The target is a DUF721 domain-containing protein from Bacteroidota.

Target sequence: MRRSETIRLGDLVRQAIKENNLQDGLDADRIKTIWAEETGEHIAKLTKEIVFDKGKLYVSIKSSSIVRNEILLIRNELVKRINARLGRKFVKEIIVR

Starting minibinder: MSEEREEIIAELREDYRLIMSSYVVRHIRRVRPPPPKRQFIRILRELARLFREYAGDEAEEEVEALEELIEELEA

All structures and effects reported here come from computed models of the interface, not from measurement.

The first candidate makes E4I and P36K, and computed binding goes up. Binder Glu4 rests against target Met1, whereas Ile4 only grazes target Arg2. In helix 3, Lys36 turns proline's faint contact with target Asn20 into a hydrogen bond, and binder His27 also bonds to Asn20 as binder Gln39 lets go of it. This rearrangement may account for the gain, though neither edit is isolated. The candidate becomes the parent, on which further edits are made.

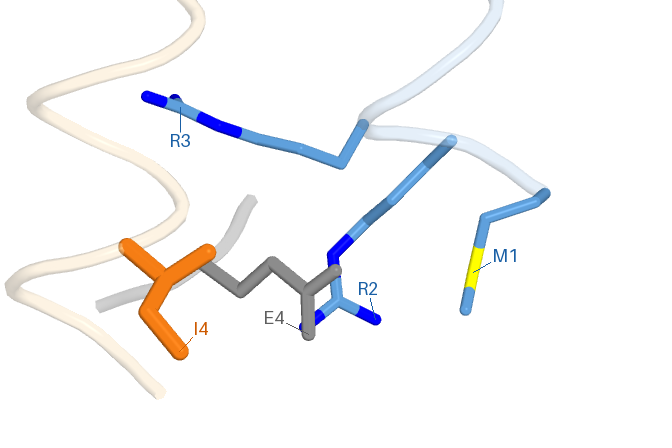
E4I near target Met1, Arg2 and Arg3, with the old side chain gray, the new one orange and target residues blue. Here and below, any dashes link polar atoms that lie close in one sampled model; the description keeps to bonds found in a majority of the models.

With E11Y, D15F and R49H, predicted binding is weaker. The binder gives up the salt bridges from Glu11 to target Arg3 and from Arg49 to target Glu5, plus Glu11's hydrogen bond to target Thr6. Phe15 lies against target Leu9 and Gly10 instead of Val13, which apparently does not compensate. The parent stays.

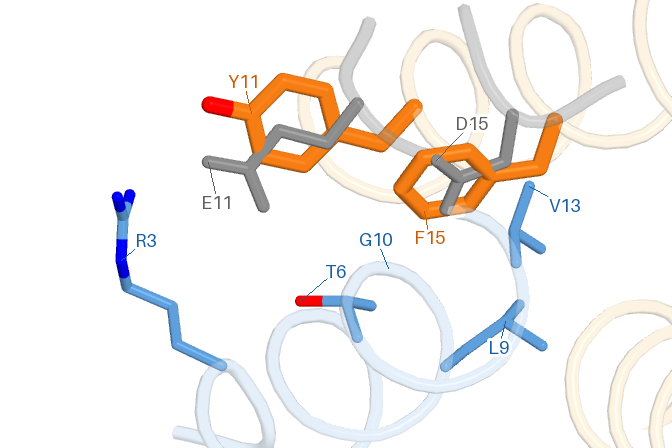
D15F and E11Y with target Arg3, Thr6, Leu9, Gly10 and Val13.

Pairing R17I with R49Q makes predicted affinity much lower. In the parent, binder Arg17 sits near the like charge of target Arg30, so removing it might seem helpful, but binder Arg49's pairing with target Glu5 goes too. The candidate cannot be placed reliably on the target, leaving the cause uncertain.

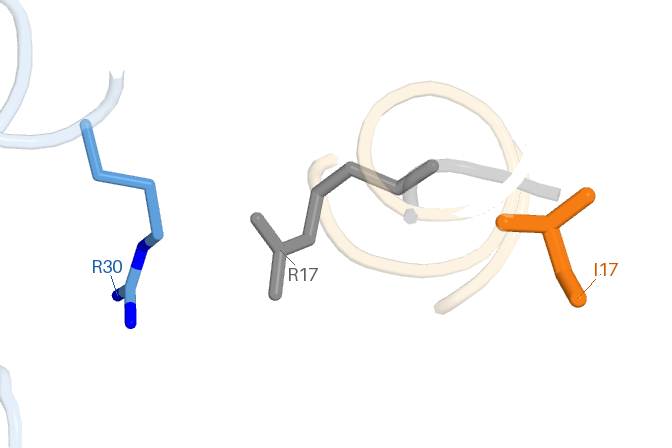
R17I overlaid on the parent's pose, near target Arg30.

R17G and I43H are predicted to destabilize the complex greatly, and no dependable arrangement emerges. Glycine may loosen binder helix 1, while histidine puts a polar ring where binder Ile43 meets the nonpolar target Leu12. Either could be responsible.

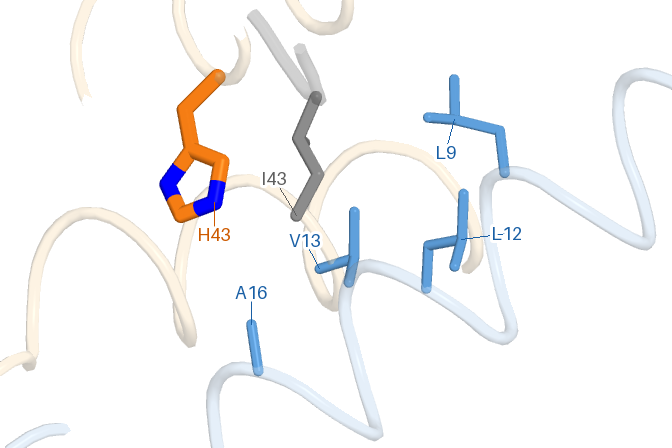
I43H overlaid on the parent's pose, with target Leu9, Leu12, Val13 and Ala16.

The combination of I4E, D15L and F40W leaves computed binding about level. Binder Leu15 keeps target Val13 and adds Leu9 and Gly10, Trp40 trades target Asn20 for Leu22, and Glu4 stays peripheral. Binder Leu18 and Val24 lose some packing, perhaps offsetting the additions. These edits are not kept.

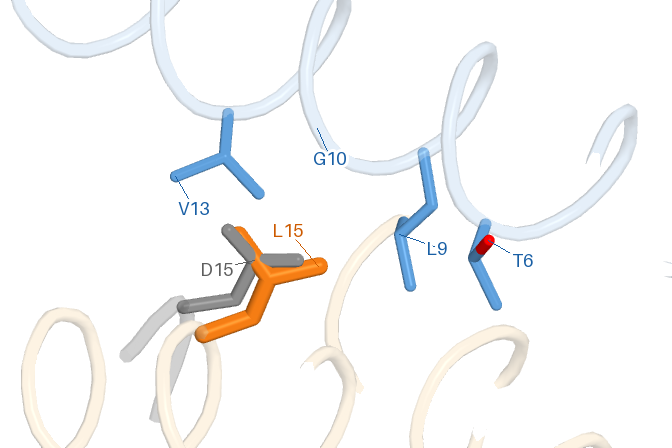
D15L with target Thr6, Leu9, Gly10 and Val13.

After H27T, K36N, E46W and R49S, predicted binding is far weaker. The edits replace binder His27 and Lys36, which hydrogen-bond to target Asn20, remove the arginine paired with target Glu5, and add bulk beside target Leu9. Lost polar anchors are a plausible cause, but the modelled placement is too uncertain to tell.

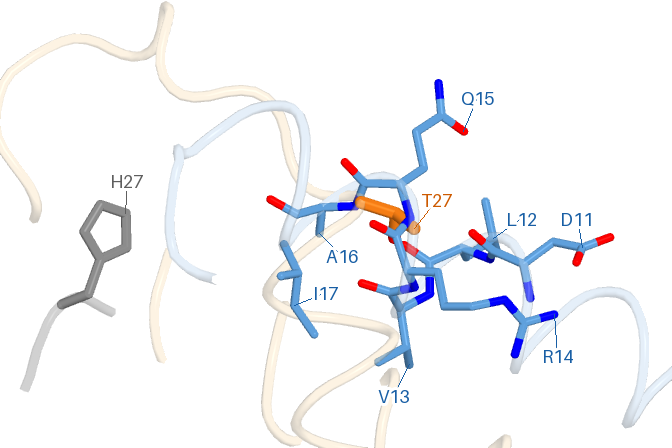
H27T overlaid on the parent's pose, with target residues Asp11 through Ile17.

R26E with L50I makes no appreciable difference to predicted affinity. Binder Arg26 only brushes target Asp29, and Glu26 finds no lasting partner. Binder Ile50 covers target Glu5 and Leu9 as leucine does, suggesting that either aliphatic shape fits. The parent is retained.

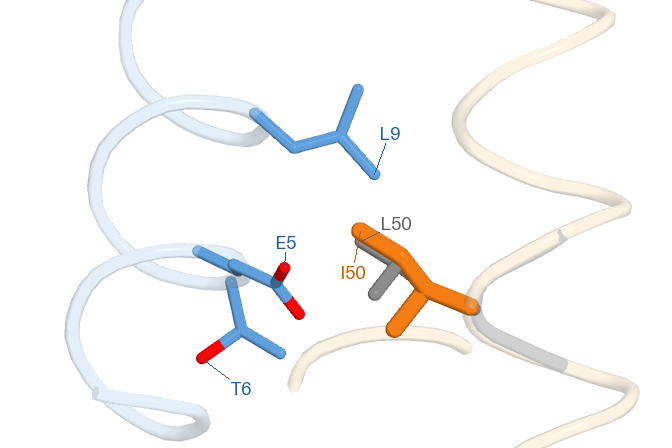
L50I with target Glu5, Thr6 and Leu9.

When D15L is combined with H27S, computed binding goes down. Binder Leu15 again spreads over target Leu9, Gly10 and Val13, while binder Leu50 loses Leu9. In helix 2, the short Ser27 lacks histidine's hydrogen bond to target Asn20 and hardly reaches target Leu22. Those losses may matter in this parent, though the edits are not separated.

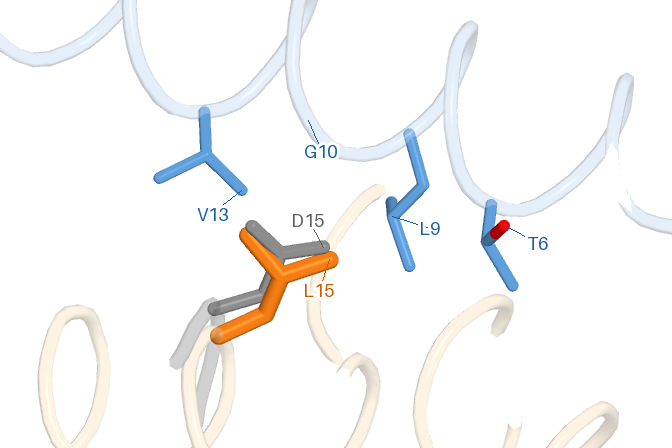
D15L beside target Thr6, Leu9, Gly10 and Val13.

L47K and R49E, both in helix 3, give much lower predicted affinity, with no trustworthy model of the complex. The parent's contacts suggest why: lysine brings a charge to the binder's hydrophobic contact with target Leu9, and glutamate could repel target Glu5 where arginine attracts it.

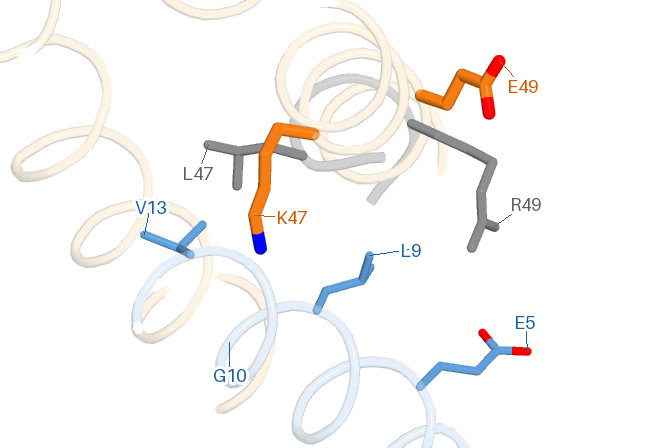
L47K and R49E with target Glu5, Leu9, Gly10 and Val13.

A candidate carrying E7R, Y23H and F40W is predicted to destabilize the complex severely. Its own contacts are unresolved. Reversing binder Glu7's charge removes the partner of target Arg3, and histidine may poorly replace binder Tyr23 across target Leu22, Gly25, Leu26 and Asp29. Binder Trp40, tolerated earlier, is a less likely cause.

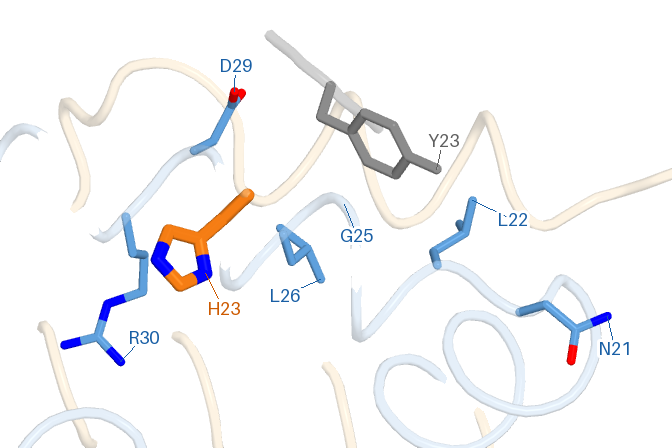
Y23H overlaid on the parent's pose, with target Leu22, Gly25, Leu26 and Asp29.

With M1L, Y23F, E46W and R49N, computed binding goes down sharply, and the binder has no clear placement. In the parent, binder Met1 makes no steady contact, and phenylalanine would preserve the ring of binder Tyr23. The missing salt bridge to target Glu5 is again a suspect, although tryptophan's bulk near target Leu9 or the lost hydroxyl could contribute.

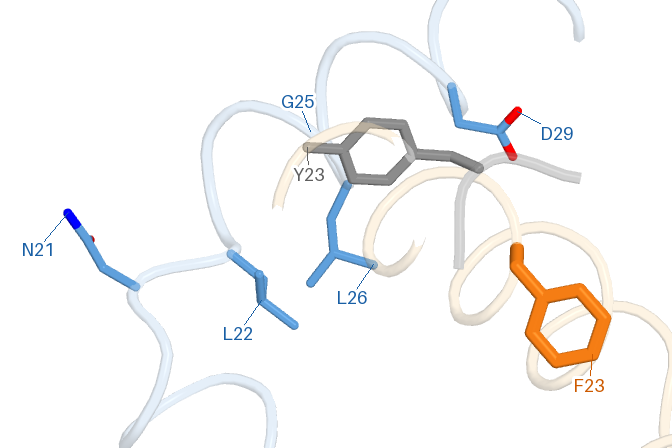
Y23F with target Asn21, Leu22, Gly25, Leu26 and Asp29.

R26K, F40A, R49N and E53D together make predicted binding much weaker. Binder positions 26 and 53 keep their charges, but Ala40 lacks the ring that covers target Ala16 and Asn20, and Asn49 cannot form a salt bridge with target Glu5. Without a reliable structure, these remain possible explanations.

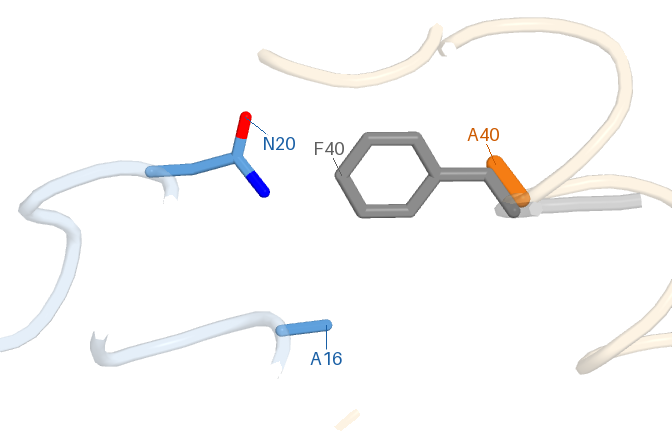
F40A with target Ala16 and Asn20.

For E11Q plus E53A, predicted affinity is essentially unchanged. Binder Gln11 gives up glutamate's bonds to target Arg3 and Thr6, while Ala53 removes a negative charge near target Glu5. Either the lost attraction and relieved repulsion cancel, or neither matters much. The parent still carries only E4I and P36K.

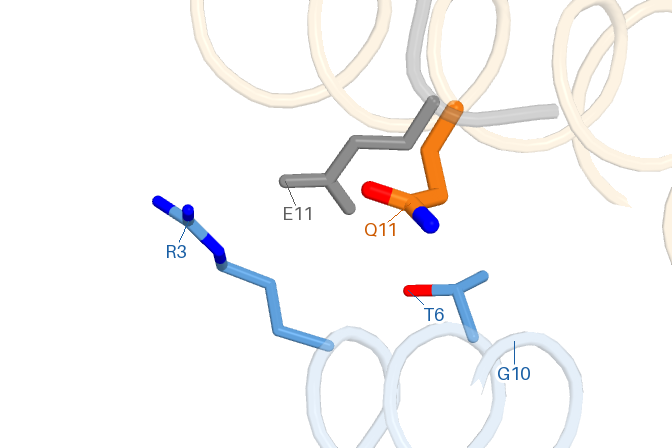
E11Q with target Arg3, Thr6 and Gly10.

S22P, Y23N and F40W are predicted to stabilize the complex. At the start of helix 2, binder Asn23 exchanges tyrosine's packing against target Leu22 and Leu26 for hydrogen bonds to target Asp29 and the backbone of target Gly25. The binder's Ser21 and the backbone of Asn23 also bond to Asp29, and Pro22 rests against it more fully than serine does. An aspartate suits the free backbone amides at a helix's start, and proline may steady that turn. Binder Trp40 meanwhile covers target Ala16 and Leu22. All three edits pass into the new parent.

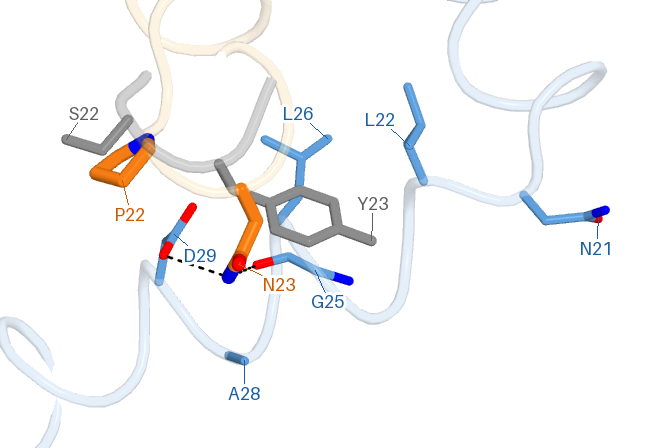
Y23N and S22P with target Leu22, Gly25, Leu26, Ala28 and Asp29.

Applying N23Y and W40M to this parent makes predicted affinity lower. Binder Tyr23 regains target Leu22, but the hydrogen bonds to target Gly25 and Asp29 disappear, including that from binder Ser21. Binder Met40 reaches target Ala16 but not Leu22. Both the polar network and the large ring may therefore be useful, and the parent keeps them.

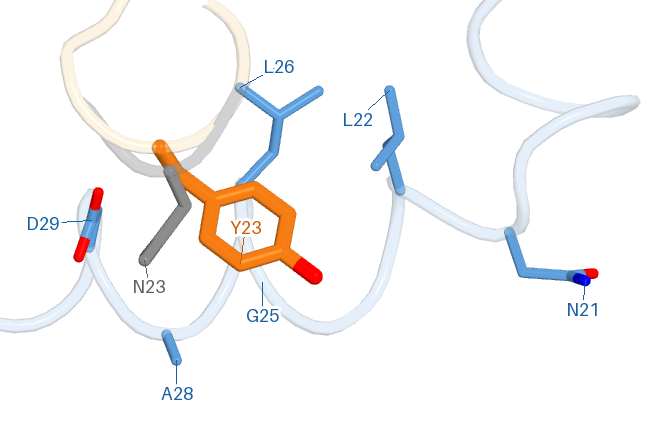
N23Y with target Leu22, Gly25, Leu26, Ala28 and Asp29.

R17Y and W40V send computed binding far down, leaving no credible bound arrangement. Valine is probably too short to span target Ala16 and Leu22 as binder Trp40 does. However, every candidate replacing binder Arg17 has also fared very poorly, which its proximity to target Arg30 does not explain.

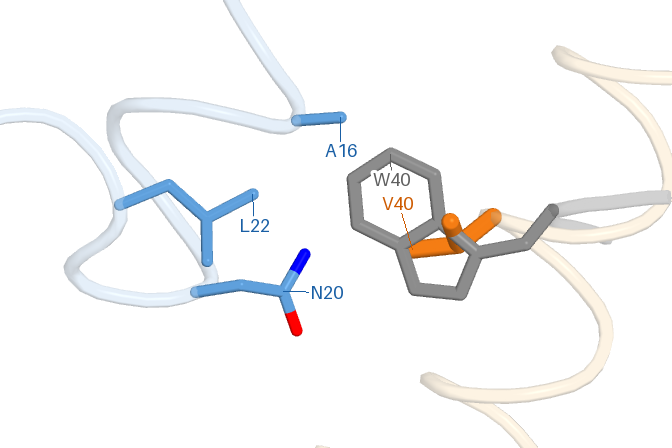
W40V overlaid on the parent's pose, with target Ala16, Asn20 and Leu22.

With I4E, I8A, L18I and H27S, predicted binding is stronger. Binder Glu4 and Ala8 only skim the target, Ile18 keeps leucine's contacts with target Val13, Ile17 and Leu26, and Ser27 retains target Leu22 but not Asn20. Elsewhere, binder Ile19 gains target Val13, binder Val24 gains target Ile17, and binder Gln39 hydrogen-bonds to target Glu19. Binder Arg17 is also no longer close to target Arg30. The helices may simply seat better, though no single edit can be credited. This candidate becomes the parent.

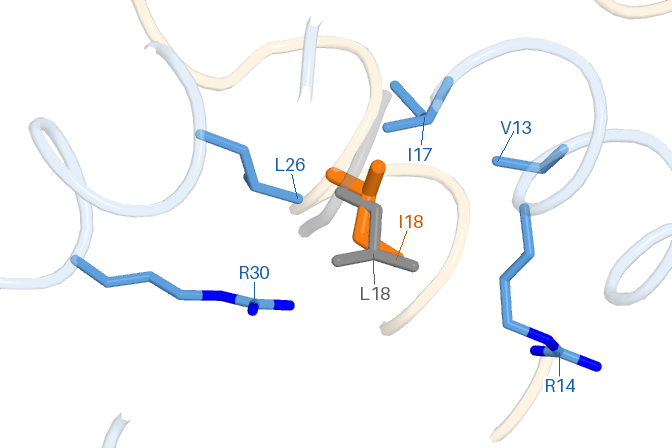
L18I with target Val13, Arg14, Ile17, Leu26 and Arg30.

Under E7K, D15G and E53K, computed binding holds about steady. The binder loses Glu7's salt bridge to target Arg3, while Lys53 turns a like-charge encounter with target Glu5 into a new bridge. Binder Gly15 keeps only a trace of the contact with target Val13. Gains and losses may balance, and the parent stays.

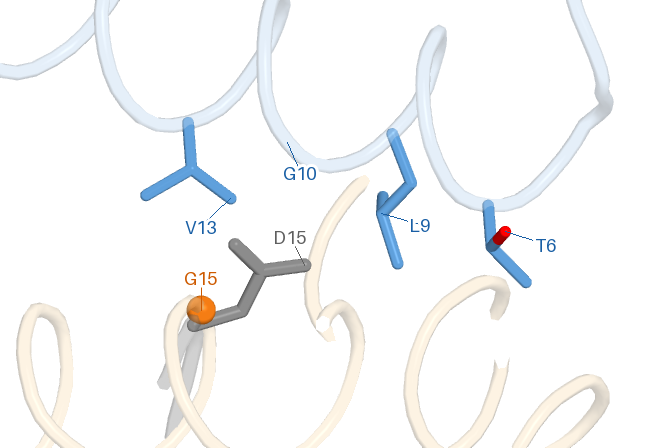
D15G with target Thr6, Leu9, Gly10 and Val13.

A8I, D15L and N23R are predicted to destabilize the complex. Binder Arg23 still bonds to target Gly25 and forms a salt bridge with target Asp29, but lacks asparagine's hydrogen bonds to that carboxylate. Binder Ile8 remains marginal. Although binder Leu15 adds target Leu9 and Gly10, binder Ile18 loses target Val13, Ile17 and Leu26. The lost packing and hydrogen bonds plausibly outweigh the additions, and the edits are dropped.

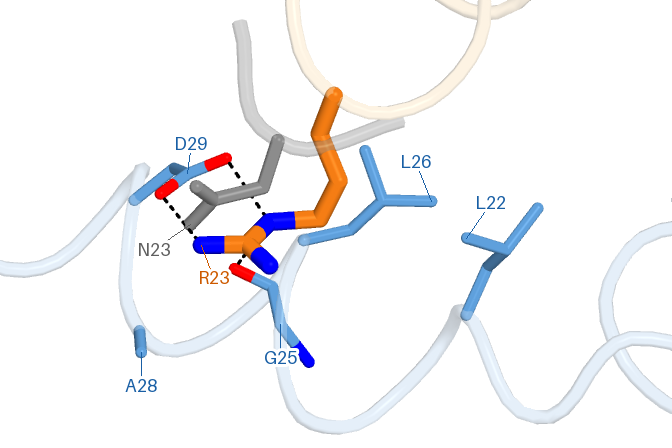
N23R with target Leu22, Gly25, Leu26, Ala28 and Asp29.

The best design is the standing parent, whose predicted binding is far stronger than that of the starting minibinder. It carries I8A, L18I, S22P, Y23N, H27S, P36K and F40W, with position 4 back at its original glutamate.

Final sequence: MSEEREEAIAELREDYRIIMSPNVVRSIRRVRPPPKKRQWIRILRELARLFREYAGDEAEEEVEALEELIEELEA

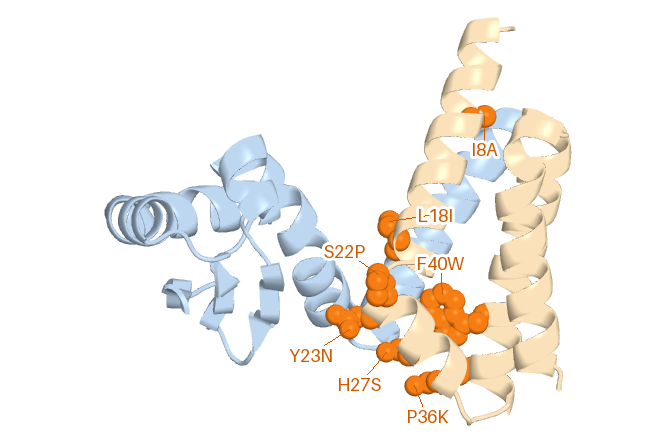
The whole final complex, with the target pale blue, the binder pale orange and side chains that differ from the start as orange spheres.

The predictions favor a binder that covers the target's hydrophobic helical surface and adds polar anchors around it. Aliphatic side chains at binder positions 18, 19 and 24 meet target Val13, Ile17, Leu22 and Leu26, while those at 47 and 50 cover target Leu9. A large aromatic at binder position 40 spans target Ala16 and Leu22. At the start of helix 2, binder Ser21, Pro22 and Asn23 gather around target Asp29, and in helix 3, binder Arg49 pairs with target Glu5. The binder's Glu7 and Glu11 pair with target Arg3, but each can be lost without predicted cost when the acid at binder position 53 is also replaced.

The predictions disfavor candidates that replace binder Arg49 or Arg17, shrink position 40, exchange Asn23 for a bulky residue, or put polar side chains at 43 or 47. Extra hydrophobic bulk at binder position 15 adds contacts without any accompanying gain in predicted binding. Because every candidate combines edits, these preferences are inferences from recurring patterns.